# Side-chain requirements for a minibinder against a CheW-like domain

The site considered here, on a CheW-like domain-containing protein from Nitrospirota, poses a problem of mixed chemistry. Its strands and loops present aliphatic side chains and a methionine alongside polar groups, charges and exposed backbone. A binder must cover the nonpolar surface without stripping water from polar groups that it cannot supply with a new partner.

Target sequence: MLTEGEEIGRGEDRREMDVEAPEDQKNRRVATADRRHENNRQYATFFLDTHYLGVEVENVQEVFTAKAMTPVPLSDPMIAGLINLRGHIIMTIDLRRRLGFDDRPPEDEVMSIVVRTSDGPVNLLVDRIGDVIEVRPDLFESSPPTLESRLKASIDGVYKLEDSLLLALNTELASEVI

Starting design, a 68-residue minibinder with four helices: MDEREIRERYRRRGIRLPRGYILILMVAEAIPPEEREAFREFVREAIENSAGEPEYANYREVLREILR

Modelled complex:
């Protein structure tokens, strides 16, 4: 787990990425593969309970361990409060509550992801930060019909990954809380 | 004031407020007495921490109006 290990945090991934598969017959497919990889999207991923979600990296401004927030009286419970980030007043959304999950145990550490939206930045509280991953657009599918309605209403769809399902959070819809 | 009224009022001044500032304005007059000083200190800190950013001059003025 910790090879040279203090920096990348996913050291075993480096060895796997060095293995070149001959499946695409590199010489003939290099130009075609390059175009397919150029259309890939990068997601900053995170977890809420047992669900694996992400937002496009280009919309992420900051990630940090959540800190004390200024409460906002009389607001919807999904509004966790306000933070002052270098003079920017930023609304904080409790994403578990926004998407219809049970509250996390109170002793658990909470992470913040600040995302750019059309109406200014918004801070999202999540359980745990995942990897930044690259996904192929052709893995994208519409939301499974069995997803709960509040969650389904706030995602664009899902990416079917080898061992997991990545829910693509729609940051504009998720941030519509006032 | 509700969100629509706030956005319209500041639009007339040529100011498009980010969502956090809309929220502050919506709740400013409803802050319970026991929380008012903490709320005002939060606003003062935001003004101070953005003092070196010219792009935020309009937002600082909006916050100063709350403190009046």
């Amino acid at each position: 787990m910790l090879t040279e290990g203090e920096e990348i945090g996913r050291g075993e991934d480096r060895r796997e990425m060095d293995v070149e598969a001959p499946e695409d017959q590199k010489n003939r497919r290099v130009a075609t593969a390059d175009r397919r990889h150029e259309n890939n999207r990068q997601y900053a991923t995170f977890f809420l309970d047992t669900h694996y979600l992400g937002v496009e990296v280009e919309n992420v401004q900051e990630v940090f361990t959540a800190k004390a927030m200024t409460p906002v009286p009389l607001s919807d419970p999904m509004i966790a409060g306000l933070i002052n980030l270098r003079g920017h007043i930023i609304m904080t959304i409790d994403l578990r509550r926004r998407l219809g999950f049970d509250d996390r145990p109170p002793e658990d550490e909470v992470m913040s992801i600040v995302v750019r939206t059309s109406d200014g930045p918004v801070n999202l509280l999540v359980d745990r930060i995942g990897d930044v991953i690259e996904v192929r657009p052709d893995l994208f599918e519409s939301s499974p019909p069995t997803l709960e309605s509040r969650l389904k209403a706030s995602i664009d769809g899902v990416y079917k990954l080898e061992d997991s399902l990545l829910l693509a959070l729609n940051t504009e819809l998720a941030s519509e809380v006032i | 004031m509700d969100e629509r009224e706030i956005r319209e009022r500041y639009r007339r001044r040529g100011i498009r407020l980010p969502r956090g500032y809309i929220l502050i304005l919506m709740v400013a007059e409803a802050i319970p007495p026991e929380e008012r000083e903490a709320f005002r200190e939060f606003v003062r800190e935001a003004i101070e921490n953005s003092a070196g950013e010219p792009e935020y001059a309009n937002y600082r003025e909006v916050l100063r109006e709350i403190l009046r």

All structures and binding outcomes described here come from computational prediction, and none has been measured. Each candidate makes one or two swaps in the best design so far and is compared with it. Residues numbered 68 or below belong to the binder, and those numbered 70 or above to the target.

## Helix 2 and its flanking loops

The first candidate combines I6V with G20A and ranks higher than the starting design. Position 6, in helix 1, has no persistent target contact with either side chain. In helix 2, G20 only grazes the target, whereas A20 rests against I89, I90 and M91. The added methyl group plausibly fills a small gap and steadies the helix, although the pairing prevents crediting either swap alone. Both are carried forward, despite the loss of a hydrogen bond from R16 to the target's S118 backbone and of contact between L23 and L82.

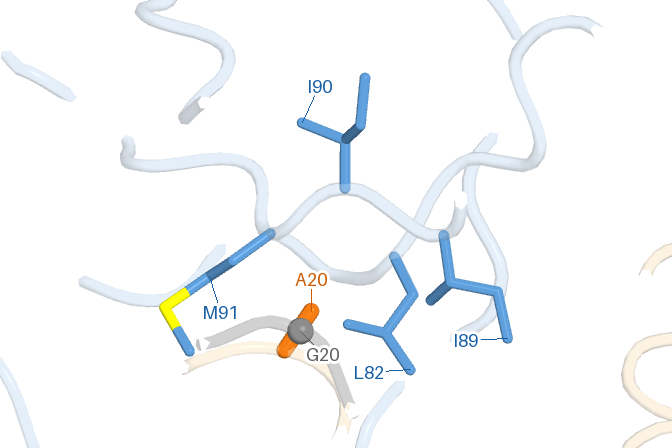
G20A beside target L82, I89, I90 and M91, with the old side chain in gray, the new one in orange and target residues in blue. In every panel, a dashed line is a polar contact in that particular model; a bond that most other predictions lack is treated as absent in the text.

With A30R, further along helix 2, the ranking is essentially unchanged. Arginine lies against target L74, which alanine scarcely reaches, and the R16 hydrogen bond to S118 returns. These additions bring no evident advantage, so A30 stays.

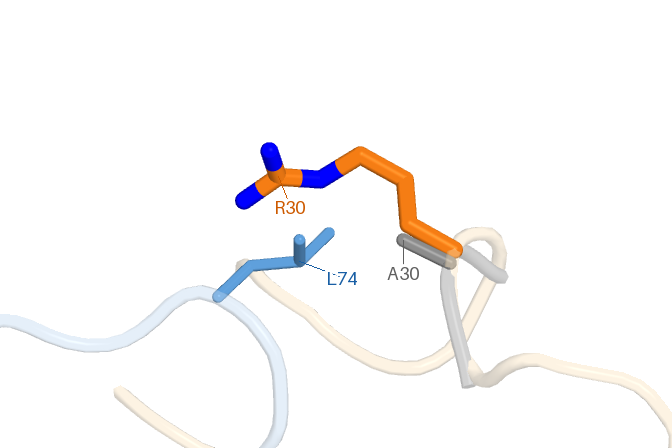
A30R next to target L74.

I31L, in the loop after helix 2, underperforms in silico. Both isomers contact target P73, but neighboring P32 loses its hold on that proline, R19 no longer rests against S175, and Y21 loses its hydrogen bond to the I89 backbone. Moving the side-chain branch may alter how the whole helix sits.

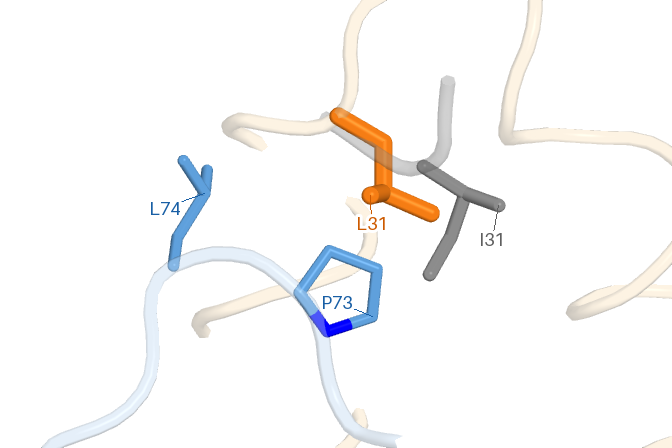
I31L with target P73 and L74.

A candidate carrying L17N and E45K ranks far lower. In the loop before helix 2, L17 only brushes target D119, while N17 hydrogen-bonds to the I89 backbone. Position 45, in helix 3, remains at the fringe of N84 despite its charge reversal. R11 gains a salt bridge to D119, but R19 loses its backbone hydrogen bond to that residue, and A20 leaves I90 and M91. The new polar contacts appear to come at the cost of displacing helix 2.

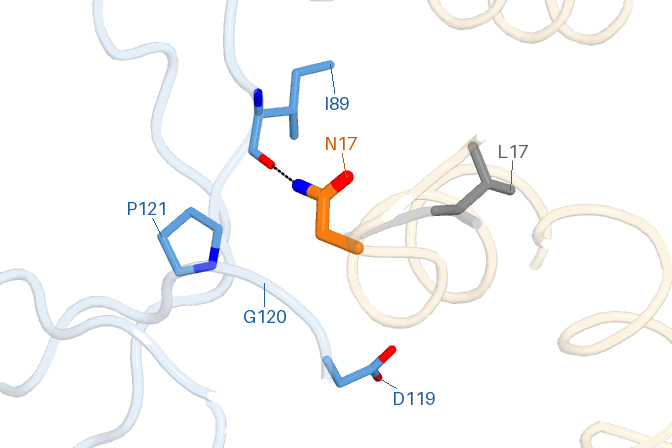
L17N near target I89, D119, G120 and P121, with the old binder superimposed on the new pose.

## Helix 3 and the supporting scaffold

The single swap F42Y, in helix 3, underperforms by a wide margin in silico. Phenylalanine spans target T70, L82, I83, N84 and I89, of which tyrosine retains only T70 and L82. The Y21 hydrogen bond also disappears, although R16 gains polar contacts with S118 and D119. Since the rings differ only by a hydroxyl, this largely nonpolar patch probably lacks either room or a partner for that group.

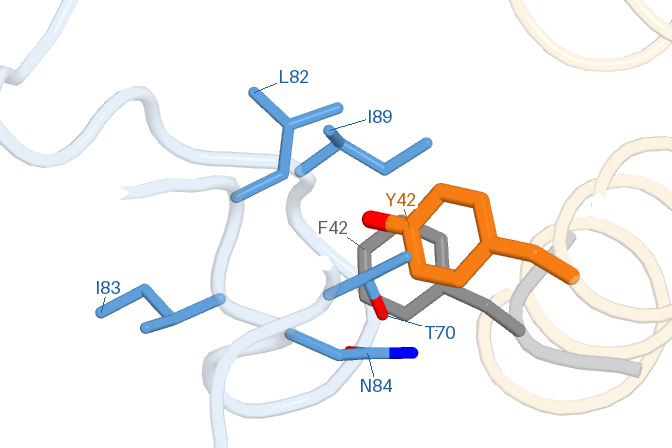
F42Y among target T70, L82, I83, N84 and I89.

E35Y, earlier in the same helix, ranks about level with the best design so far. Glutamate only skims target P73, while tyrosine lies against both P71 and P73. Aromatic rings often pair well with proline, but this peripheral contact makes little difference and the swap is not kept.

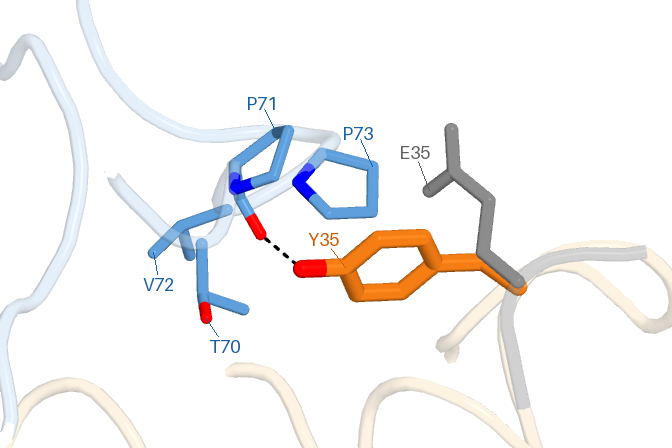
E35Y alongside target T70, P71, V72 and P73.

Together, V43I in helix 3 and N58D in helix 4 outperform the best design so far in silico, and both are retained. Neither position holds a lasting target contact before or after, so the contacts do not explain the gain. An effect on the binder's own fold is possible.

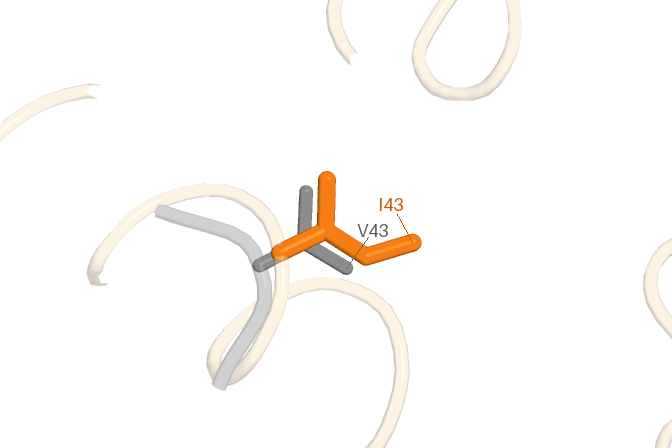
V43I, with no target residue near enough to be drawn.

## The central strands and the aspartate loop

Pairing R7H with Y21S sends the design far lower in the ranking. Beforehand, R7 in helix 1 forms a salt bridge with target D119, and Y21 in helix 2 lies against I89 while hydrogen-bonding to its backbone. Mostly neutral histidine and short serine seem poor substitutes, but no reliable model of the complex emerges, so their contacts are unknown.

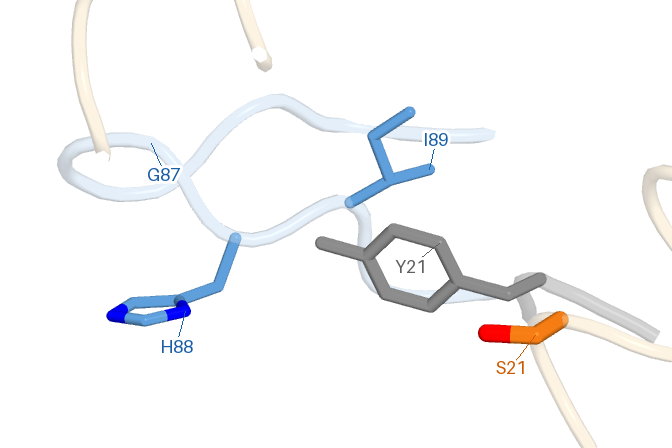
Y21S with target G87, H88 and I89.

The candidate with I24S and S50A also ranks far lower. In helix 2, I24 covers target L82 and I89, which serine hardly reaches, whereas position 50 in helix 3 keeps its contact with G87. Elsewhere, L23 gains contact with L82 and the R7 salt bridge is lost. Reduced hydrophobic coverage at position 24 is the likelier cause, though it is not isolated.

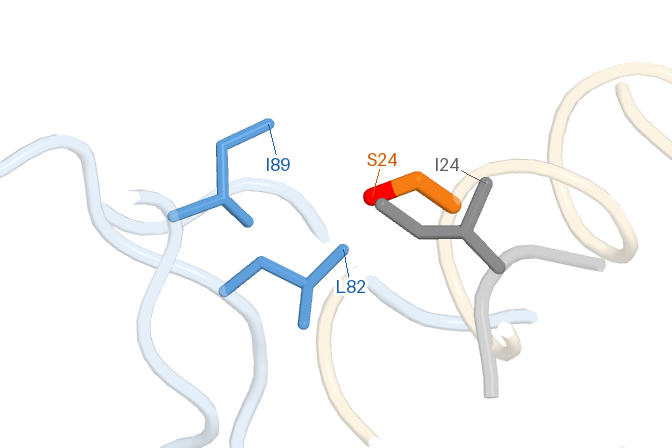
I24S facing target L82 and I89.

Swapping two arginines, R7I and R19I, lowers the rank. I7 abandons the salt bridge to target D119, although R16 forms one instead. In helix 2, R19 lies along M91, D119, V122 and S175 and hydrogen-bonds to T117 and S175. Isoleucine keeps M91 and the backbone bond to D119 and reaches I178, but its side chain cannot hydrogen-bond. Arginine's long stem and polar tip seem better matched to this mixed surface.

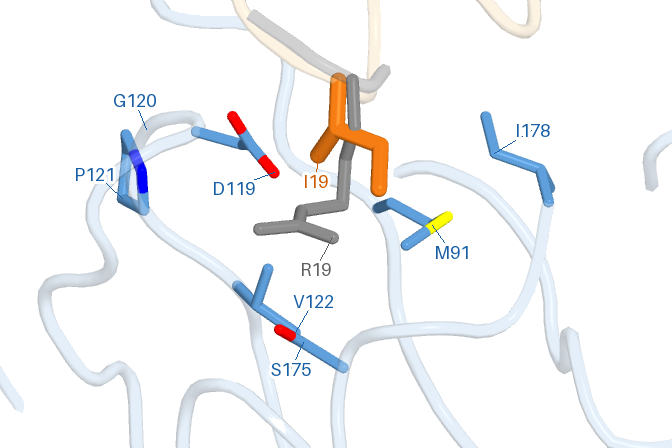
R19I amid target M91, D119, V122, S175 and I178.

Y21W with Y59W underperforms heavily in silico. Before the swaps, Y21 engages target I89, while Y59 in helix 4 has no stable target contact. The altered binder cannot be placed on the target with confidence. A bulky indole might crowd the interface or disturb the fold, but the contacts cannot settle this.

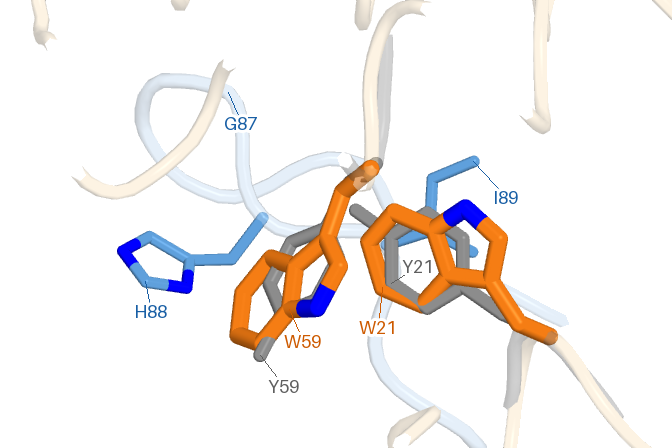
Y21W and Y59W, shown with target G87, H88 and I89.

When E3D accompanies Y21G, the design ranks much lower. In helix 1, the shorter D3 avoids the like-charge approach of E3 to target D119 but nearly loses I178. Glycine gives up the tyrosine's contacts with I89, and both the R7 salt bridge and the R19 hydrogen bond to T117 disappear. Removing the ring, and perhaps loosening helix 2, may outweigh any relief of repulsion.

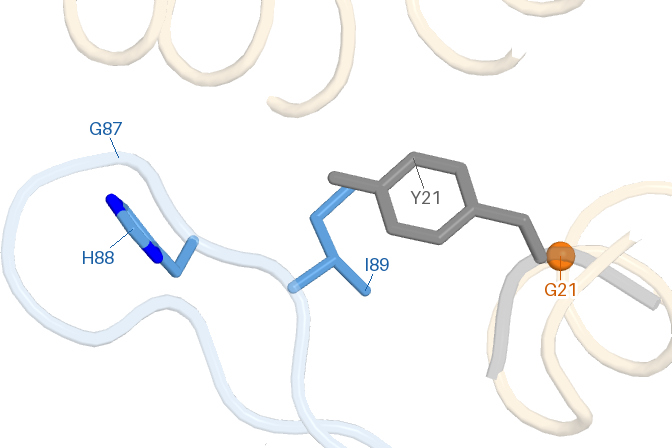
Y21G opposite target G87, H88 and I89.

## The nonpolar surface facing helix 2

A20Q and L23S, both in helix 2, together rank far below the best design so far. Glutamine keeps contact with target I89 and hydrogen-bonds to its backbone, but forfeits I90 and M91. L23 sits against V72, I79, M91 and I178, whereas serine reaches V72 and L82. New contacts near P73 and loss of the R7 salt bridge suggest that the binder shifts when this face becomes polar.

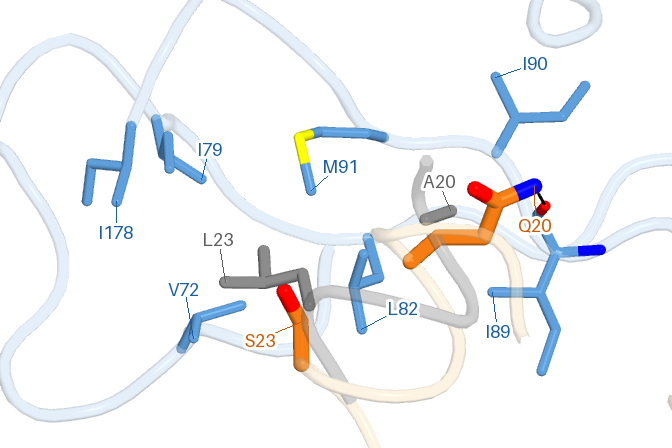
L23S and A20Q with target V72, I79, L82, I89, I90, M91 and I178.

The combination of L23I and A46G falls far down the ranking as well. Isoleucine preserves target V72, M91 and I178 but misses I79, and glycine in helix 3 loses alanine's close fit against I89. R19 also loses its T117 hydrogen bond. Leucine's shape, alanine's methyl group or both may matter, and both replacements are less inclined to form helices.

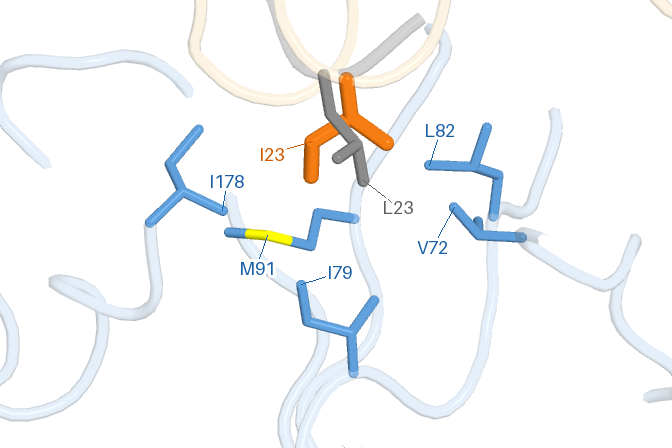
L23I among target V72, I79, L82, M91 and I178.

On its own, L23E strongly underperforms in silico. Glutamate still meets target I79 and M91 but loses V72 and I178, while R19 parts from T117 and V122. This candidate isolates position 23, and the probable cost is that of dehydrating a carboxylate against hydrocarbon.

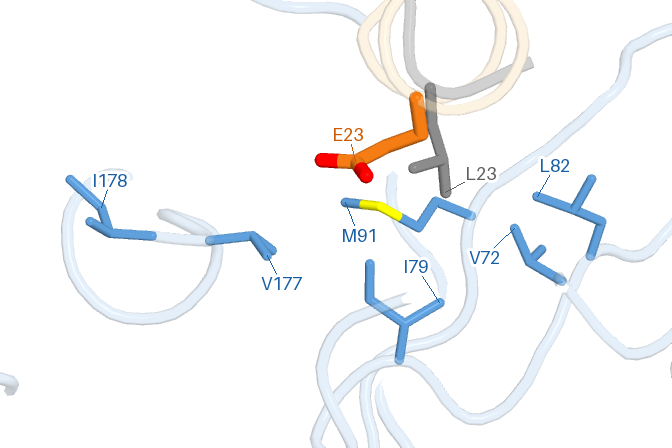
L23E near target V72, I79, L82, M91, V177 and I178.

A30F leaves the rank about where it was and is not adopted. Like arginine before it, phenylalanine turns a glancing approach to target L74 into a full contact. Similar outcomes for such different side chains suggest that covering L74 adds little.

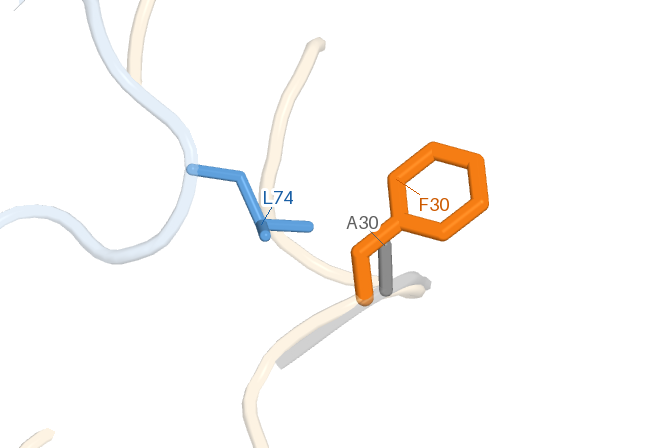
A30F beside target L74.

## The turn between target N84 and I89

N49D, in helix 3, ranks higher and is carried forward. Asparagine sits loosely near target N84, R86 and G87, whereas aspartate forms a hydrogen bond to N84. Elsewhere, L23 loses contact with I178. A carboxylate is a stronger acceptor than an amide, which may explain the gain. The nearby positive charge of R86 could also help, although no salt bridge appears.

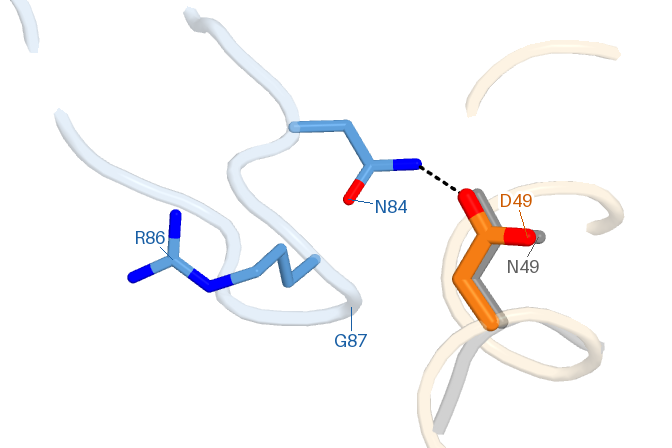
N49D with target N84, R86 and G87.

Y21F combined with L63S ranks on a par with the best design so far, which stays unchanged. Phenylalanine retains contact with target I89 but lacks the hydrogen bond to its backbone, and serine in helix 4 largely withdraws from I89. Binder Y56 switches its hydrogen bond from H88 to the I89 backbone. Given the candidates containing Y21S, Y21W and Y21G, a ring of this size seems more important than its hydroxyl, though Y56 may be compensating.

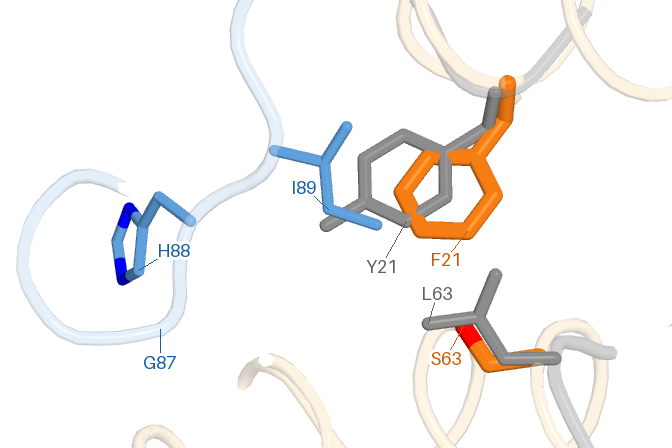
Y21F and L63S near target G87, H88 and I89.

## The assembled interface

The best design overall carries I6V, G20A, V43I, N49D and N58D. It ranks far higher than the starting design, and its interface is predicted with confidence.

Final sequence: MDEREVRERYRRRGIRLPRAYILILMVAEAIPPEEREAFREFIREAIEDSAGEPEYADYREVLREILR

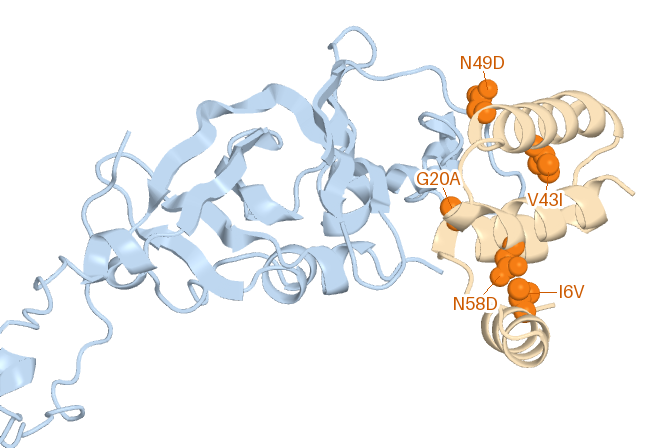
The final complex, with the target in pale blue, the binder in pale orange and side chains that differ from the start as orange spheres.

The predictions favor a closely fitted nonpolar center over target V72, I79, L82, I89 and M91. Single swaps support leucine at binder position 23 and phenylalanine at 42, as well as isoleucine at 31 beside P73. Paired swaps suggest, less directly, alanine at 20 and 46, isoleucine at 24, and tyrosine or phenylalanine at 21. Around this center, the favored residues have specific polar partners: aspartate at 49 for target N84 and, again on paired evidence, arginine at 7 for D119 and at 19 for T117 and S175.

The predictions disfavor adding charge or polarity to the nonpolar center, placing glycine in the contacting helices, and assuming that leucine and isoleucine are interchangeable. Larger side chains at peripheral positions 30 and 35 are tolerated, but bring no clear gain in predicted binding.